Reshaping a nanobody against a HIT domain protein

The target, a HIT domain-containing protein from unclassified Candidatus Latescibacteria: MKRIYAPWRYEYLISAKKEDECLFCELAKGGDVRSKWILHRGKLWYVVLNIYPYTSGHIMVVCNRHIESFSELTPEENTEFMGLMSRSEKAIKKAYRPHGINVGANLGRSAGAGIVGHLHIHLVPRWHGDTNYMTAIGETRVVSEDLEESYEKLKSSF

The starting nanobody: QVQLQESGGGLVQAGGSLRLSCAASGRFLSLYSMGWFRQAPGKEREFVAAIGPIDGTTKYVDSVKGRFTISRDNSKNTVYLEMNSLKPEDTAVYYCGALLGNPAGLTREKGYDYWGQGTQVTVSS

Co-folded model of the target and the binder:
């Protein structure tokens, strides 16, 4: 059995409440090494690999602005978001042919992932016989797929 | 940007011990996996040991298991390699690397994003 990490612990660390401590804000600016895992940069959002994926092809759609909730989004951000969600779904289906995709976000502390300071939405590919969505989000789990392999599959499908 | 500086290398007799340190500076250091690689004259840089950011999960190349121990102190942003029972074959320049990625890429040089300048370890017979 592969070692399971706690993706929500990592998520909490990278989406810190303080903007200058938030990795998602740094990635939104572009130009650092983490940007090599970026699958797409939109005008108001970006799409990036989850580097501690629950399953192969686990990605995130991340708001460029340091905001915590959907209620803070502008109409333009809403429009681009839905487009990127559709494009991301297609890319995952082409690259991995999963049986399904779990889509969700952890908002606030009571959502089970600690304090989430920067809005991002997970897309988690699923196959029959794997762990259910709530268990996957609430427990430690990391798939050992090489990030370079994931990047190549998904980048070519965007 | 992450900057890495190795120290603690030197000359030691076979059977001896050394402790290497890798001091890190930069942003988001607690999110990085840290690794030690080494390069002997005329050879490619090879993986030695790595330690993950969250659980402290470690990985070692087989030839050093039981002799080398990697650890990290996040309060000092420093990674250590305790090297015991040193052999002449351990002679190399030791490099510290940092990887903002999952443990699956820990053993591959090209996956690492930042490198130190290296510290020489020489083990005499």
């Amino acid at each position: 059995m592969k070692r399971i990490y706690a993706p929500w612990r990592y998520e909490y660390l990278i989406s810190a409440k303080k903007e200058d401590e938030c990795l998602f804000c740094e990635l939104a600016k572009g130009g650092d090494v983490r940007s090599k895992w970026i699958l797409h940069r939109g005008k108001l959002w970006y799409v990036v690999l989850n580097i501690y994926p629950y399953t192969s092809g686990h990605i995130m759609v991340v708001c460029n602005r340091h905001i915590e909730s959907f209620s803070e989004l502008t109409p333009e951000e809403n429009t681009e978001f839905m487009g990127l969600m559709s494009r991301s779904e297609k890319a995952i289906k082409k690259a991995y042919r999963p049986h399904g995709i779990n889509v969700g976000a952890n908002l606030g502390r009571s959502a089970g992932a600690g304090i989430v300071g920067h809005l991002h939405i997970h897309l988690v590919p699923r196959w029959h016989g794997d762990t259910n969505y709530m268990t996957a989000i609430g427990e430690t789990r990391v798939v050992s797929e090489d990030l370079e392999e994931s990047y190549e599959k998904l980048k070519s499908s965007f | 940007q992450v900057q890495l500086q190795e120290s603690g290398g030197g000359l030691v007799q076979a059977g001896g011990s050394l402790r290497l340190s890798c001091a890190a500076s930069g942003r988001f250091l607690s999110l990085y996996s840290m690794g030690w690689f080494r390069q002997a004259p005329g050879k490619e840089r090879e993986f030695v040991a790595a330690i993950g950011p969250i659980d402290g999960t470690t990985k070692y190349v087989d030839s050093v298991k039981g002799r080398f121990t990697i650890s990290r102190d996040n309060s000092k942003n420093t990674v250590y390699l305790e090297m015991n029972s040193l052999k002449p074959e351990d002679t190399a320049v030791y490099y510290c690397g940092a990887l903002l990625g999952n443990p699956a890429g820990l053993t591959r040089e090209k996956g690492y994003d930042y490198w130190g300048q290296g510290t020489q370890v020489t083990v005499s017979s």

The site offers nonpolar side chains, including Leu13, Leu23, Ile51 and Tyr52, among charged ones such as Glu26, Lys36 and Asp146. All three of the nanobody's binding loops, CDR1 to CDR3, reach it. Residues are numbered sequentially along each chain, and every swap is in the nanobody. All structures and binding effects here are computed, not measured.

1. What does F28I in CDR1 do alongside I54L and D55R in CDR2? The mutant is a far poorer predicted binder. In the parent sequence, Phe28 covers target residues 21–23 and Glu26, Ile54 meets target Tyr10, and Asp55 pairs with target Arg3. Reversing that charge could cause repulsion, but no reliable pose emerges to show it.

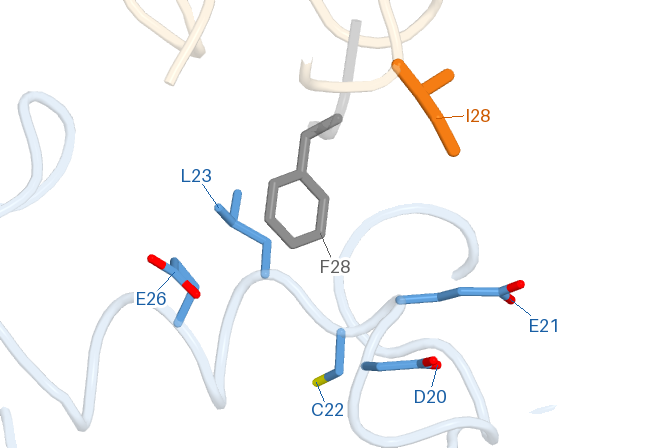
F28I is overlaid on the parent's pose near target Glu21, Leu23 and Glu26, with the old side chain gray, the new orange and the target blue. Each close-up shows one of several predicted models, with close polar atoms joined by dashes; only those that persist from model to model count as bonds in the text.

2. How do L100V and G111E in CDR3 fare? They give a poorer predicted binder, whose placement is uncertain. Leu100 reaches target Leu23, Arg34 and Ile51, and the shorter valine may fall short. Gly111 has no steady contact, though an effect from glutamate cannot be excluded.

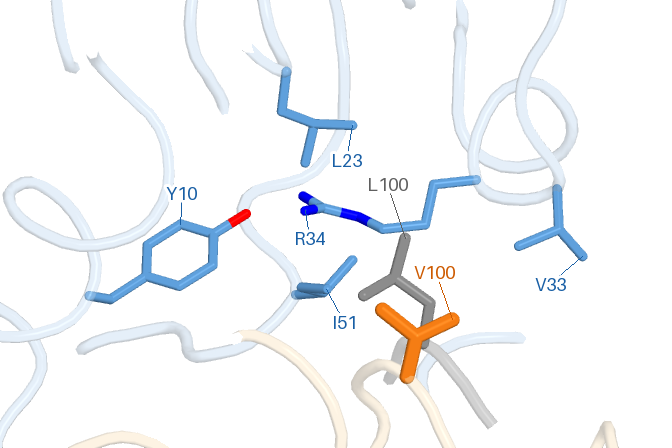
L100V is shown with target Leu23, Arg34 and Ile51.

3. What about L100Y alone? This is a better predicted binder and becomes the parent sequence. Tyr100 keeps target Arg34 and Ile51, trades Leu23 for Trp37, and hydrogen-bonds to Trp37 through its backbone. The pose shifts, bringing nanobody Arg27, Phe28 and Tyr32 against Arg34 too. A broad ring probably suits the flat arginine and tryptophan groups.

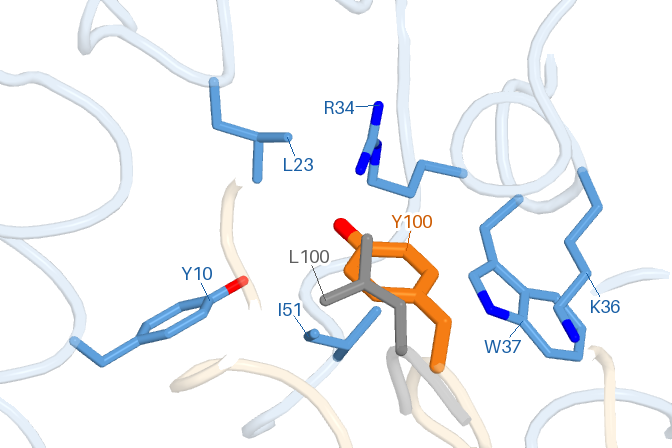
L100Y is shown with target Arg34, Trp37 and Ile51.

4. What follows from F28M and S30Y in CDR1 with A104G in CDR3? The result is a much poorer predicted binder. The swaps alter Phe28's broad contact around target Leu23, Ser30's faint one with target Leu13, and Ala104's packing against target Asp146. Without a trustworthy pose, the cause stays open.

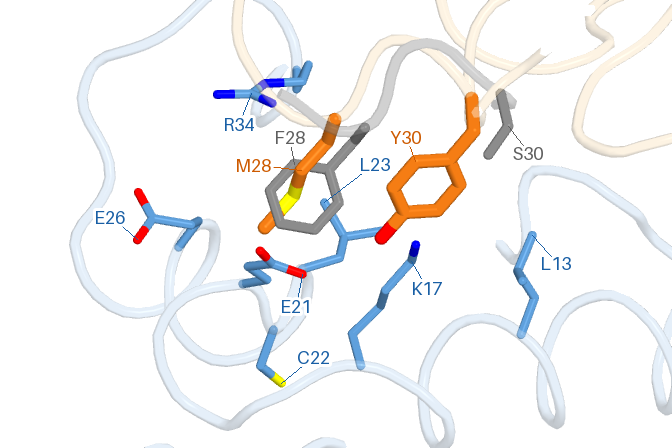
F28M and S30Y are shown with target Leu13, Lys17 and Leu23.

5. How does S30Y do with R27S and, in CDR2, G52I? Together they make a better predicted binder, and all are kept. Tyr30 lies against target Leu13 and Lys17, plausibly covering nonpolar surface that serine cannot. Ser27 gives up arginine's links to target Asp20 and Glu26 but retains a backbone hydrogen bond to Arg34. Ile52 only grazes target Tyr52, while nanobody Asn102 regains a backbone bond with target Ile51. No swap can take sole credit.

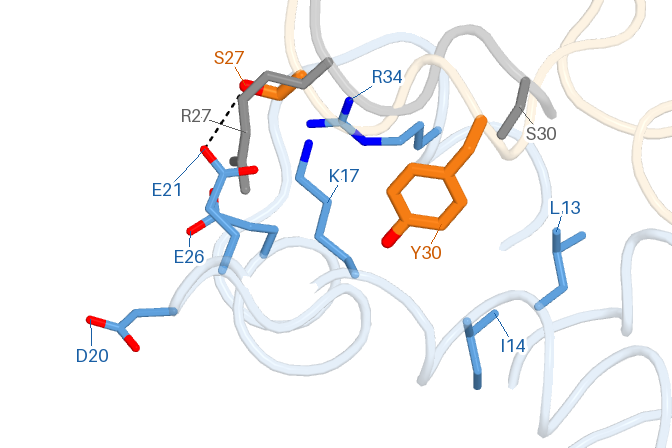
R27S and S30Y are shown with target Leu13, Lys17, Glu26 and Arg34.

6. What happens with Y32I in CDR1 and N102M and D113H in CDR3? The mutant is a far poorer predicted binder. Met102 keeps the backbone bond to target Ile51 but lacks asparagine's hydrogen bonds to Asp146 and Leu147. His113 bonds to target Glu148 in place of aspartate's salt bridge with Lys36. Position 32 makes little contact either way, and Tyr100 leaves target Trp37 and Ile51. The lost polar pairings are likely contributors.

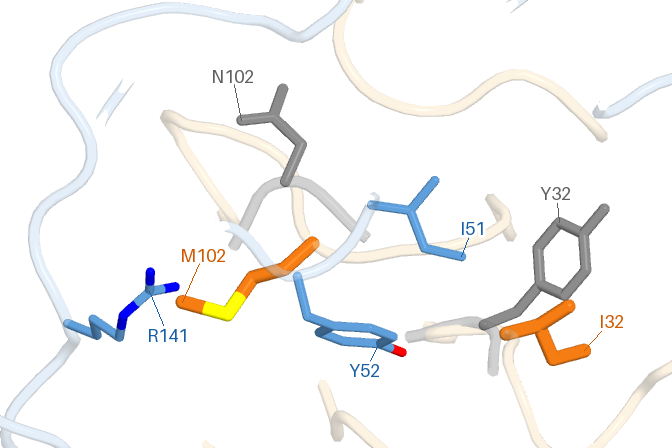
N102M and Y32I are shown with target Ile51, Tyr52 and Arg141, the parent overlaid on the new pose.

7. What does Y30W change? It gives an about equally good predicted binder, so Tyr30 stays. Both rings rest on target Leu13 and Lys17, suggesting that tyrosine already covers the useful surface.

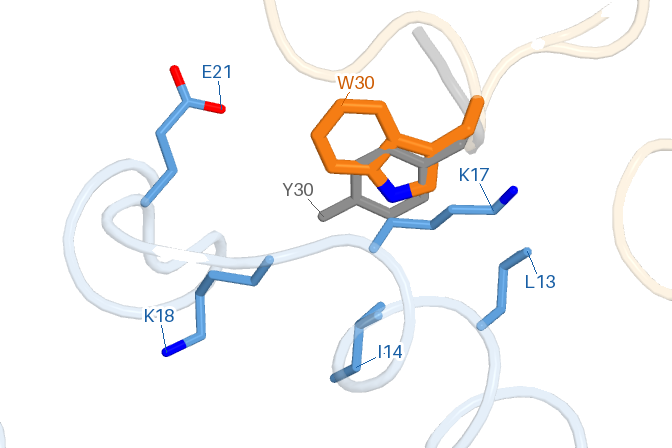
Y30W is shown with target Leu13 and Lys17.

8. How do P53L and I54Y in CDR2 combine with N102D? They yield a much poorer predicted binder, with no dependable pose. Pro53 and Ile54 both sit against target Tyr52, where larger residues may not fit. Asp102 would also put a negative charge beside target Asp146, a plausible source of repulsion.

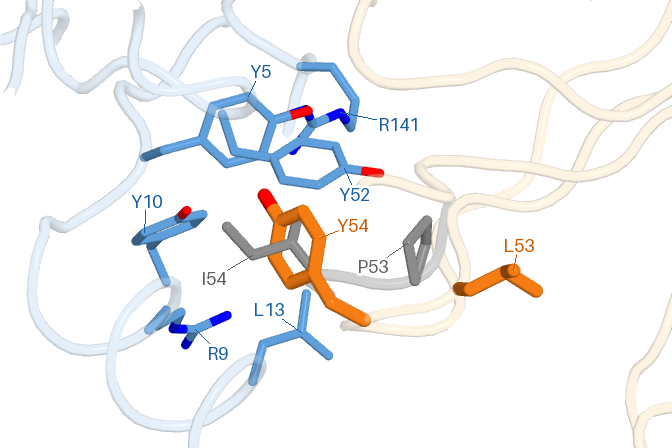
I54Y and P53L are overlaid on the parent's pose near target Arg9, Leu13 and Tyr52.

9. What comes of Y100I, G101E and G105W, all in CDR3? A far poorer predicted binder results, and it cannot be placed with confidence. Isoleucine removes the ring from target Arg34, Trp37 and Ile51. The glycines only brush target Ile51, Tyr52 and Asp146, but bulky replacements could crowd the interface or distort the loop.

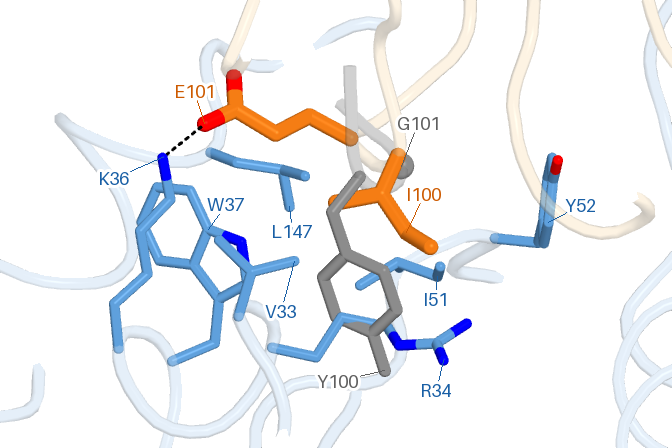
Y100I and G101E are shown with target Arg34, Trp37, Ile51 and Tyr52.

10. How does F28M fare with its neighbor L29I? The mutant is a better predicted binder and is carried forward. Met28 holds target Glu21, Cys22 and Leu23 while releasing Glu26 and Arg34, and position 29 has no steady contact before or after. Elsewhere, nanobody Leu31 gains target Ile14 and Asp55 pairs with target Arg9, though two backbone hydrogen bonds disappear. These mixed changes do not clearly explain the gain.

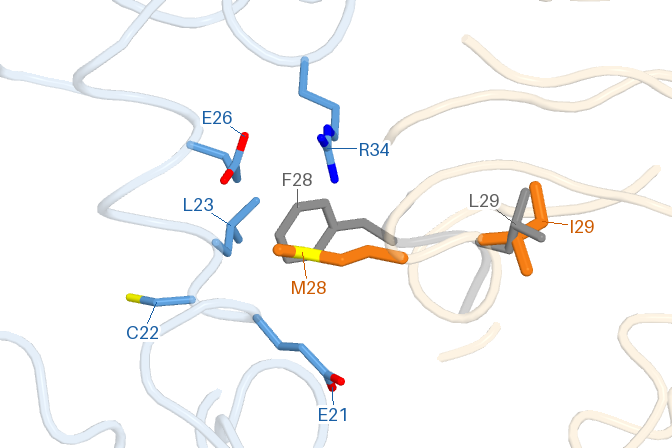
F28M and L29I are shown with target Glu21, Cys22 and Leu23.

11. What about D55I in CDR2 with Y114F in CDR3? This pair makes a poorer predicted binder. Phe114 meets target Val33 just as tyrosine does, but Ile55 cannot form the salt bridge with target Arg9. Nanobody Leu31 and Pro53 also lose target Leu13. The missing charge is the likelier cause.

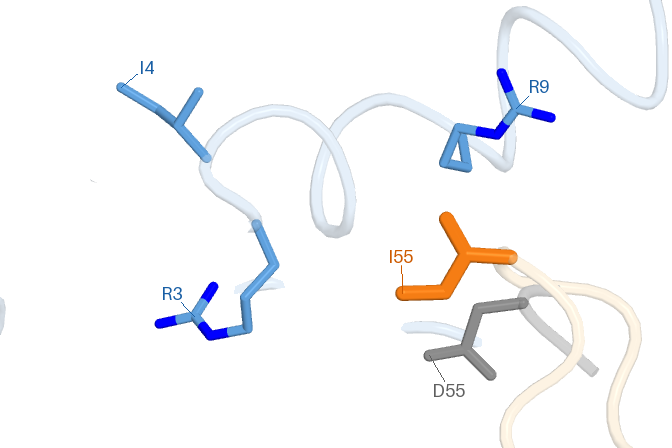
D55I is shown with target Arg3 and Arg9.

12. What is the effect of M28Y with Y100F? The mutant is a poorer predicted binder. Phe100 preserves tyrosine's contacts. Tyr28 touches more of the target than methionine does and hydrogen-bonds to the Cys22 and Leu23 backbone, yet nanobody Leu31 loses target Leu23. That loss or the missing hydroxyl at 100 may matter, but extra contacts evidently guarantee nothing.

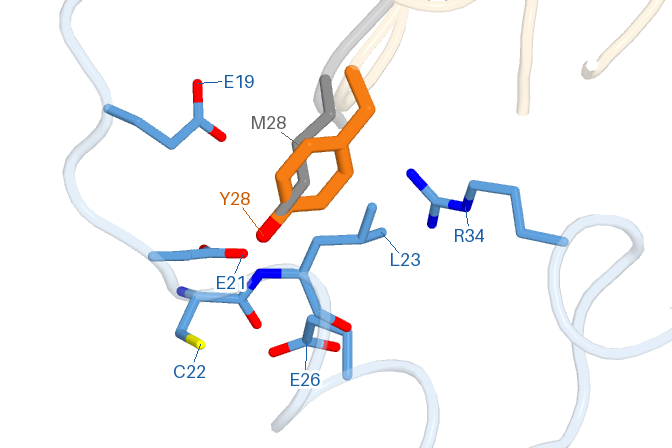
M28Y is shown with target Glu21, Cys22, Leu23 and Arg34.

13. How do S33G in CDR1 and A104G and G105A in CDR3 work out? They produce a better predicted binder, the new parent sequence. Gly33, like serine, skims target Tyr52. Gly104 eases off target Asp146, which Ala105 now lightly touches. Nanobody Ser27 gains hydrogen bonds to target Glu21 and Arg34, and Asn102 recovers its bond to Ile51, while Tyr100 loses its bond to Trp37. The loops may simply settle better. Every swap from mutant 4 is now present, so context matters.

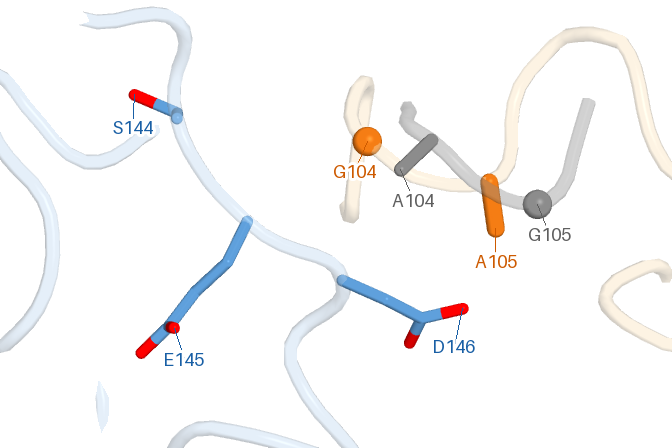
A104G and G105A are shown with target Ser144, Glu145 and Asp146.

14. What do S27G and Y30F in CDR1 do with P53K in CDR2? The mutant is a far poorer predicted binder and lacks a reliable pose. Glycine cannot supply serine's side-chain bonds to target Glu21 and Arg34, and Phe30 drops a hydroxyl near target Lys17. Lys53 puts a charge where proline meets target Leu13 and Tyr52. Any of these could contribute.

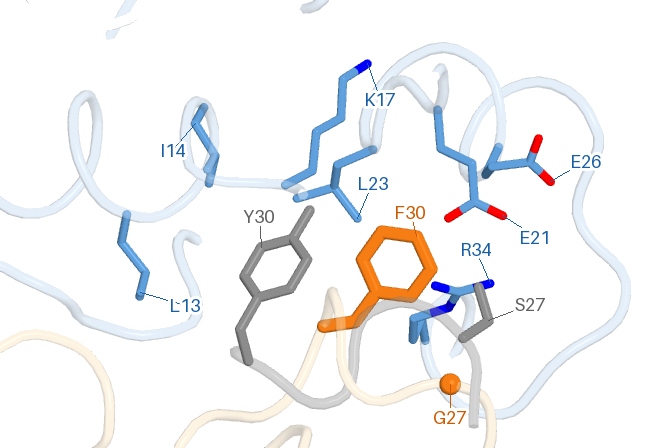
Y30F and S27G are overlaid on the parent's pose near target Leu13, Lys17, Glu21 and Arg34.

15. What about T57S in CDR2 with E109P in CDR3? The mutant is neither a better nor a poorer predicted binder to any clear degree, and the parent sequence stays. Thr57 scarcely reaches target Lys2, and Ser57, Glu109 and Pro109 have no steady contacts. Nanobody Ile52, Ile54 and Pro103 lose target Tyr5 at little apparent cost.

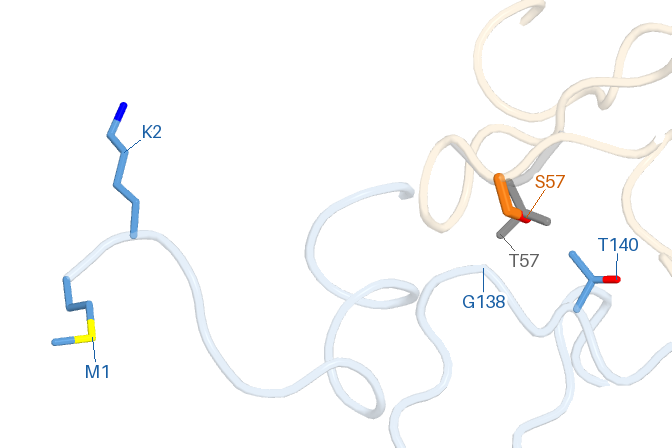
T57S is shown with target Met1 and Lys2.

The best design is mutant 13, a far better predicted binder than the start, with a confidently modelled interface. It carries R27S, F28M, L29I, S30Y, S33G, G52I, L100Y, A104G and G105A.

Its sequence: QVQLQESGGGLVQAGGSLRLSCAASGSMIYLYGMGWFRQAPGKEREFVAAIIPIDGTTKYVDSVKGRFTISRDNSKNTVYLEMNSLKPEDTAVYYCGALYGNPGALTREKGYDYWGQGTQVTVSS

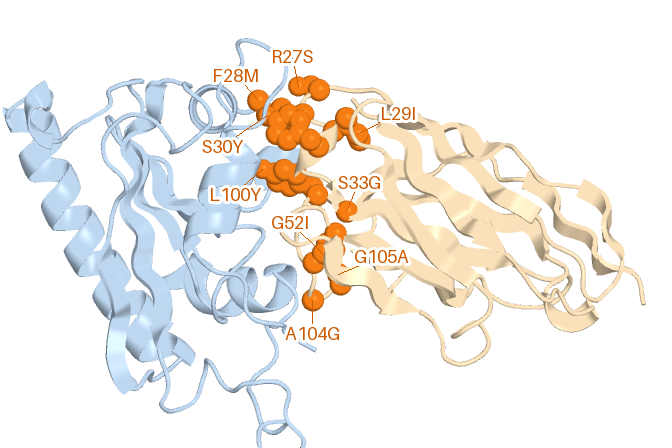
The final complex shows the target in pale blue, the nanobody in pale orange and the changed side chains as orange spheres.

The predictions favor tyrosine at nanobody position 100, against target Arg34, Trp37 and Ile51, the only gain traced to a single swap. In CDR1 they favor Ser27 for hydrogen bonds, Met28 and Leu31 around target Leu23, and tyrosine or tryptophan at 30 over target Leu13 and Lys17. Nonpolar Pro53, Ile54 and Pro103 gather around target Tyr52. The polar contacts to retain are Asn102 with target Ile51, Asp146 and Leu147, Arg108 with target Asp146, and Asp113 with target Lys36.

On the weaker evidence of combined swaps, the predictions favor keeping aspartate at 55 and small residues at 101, 104 and 105. They argue against valine or isoleucine at 100, leucine or lysine at 53, and methionine or aspartate at 102.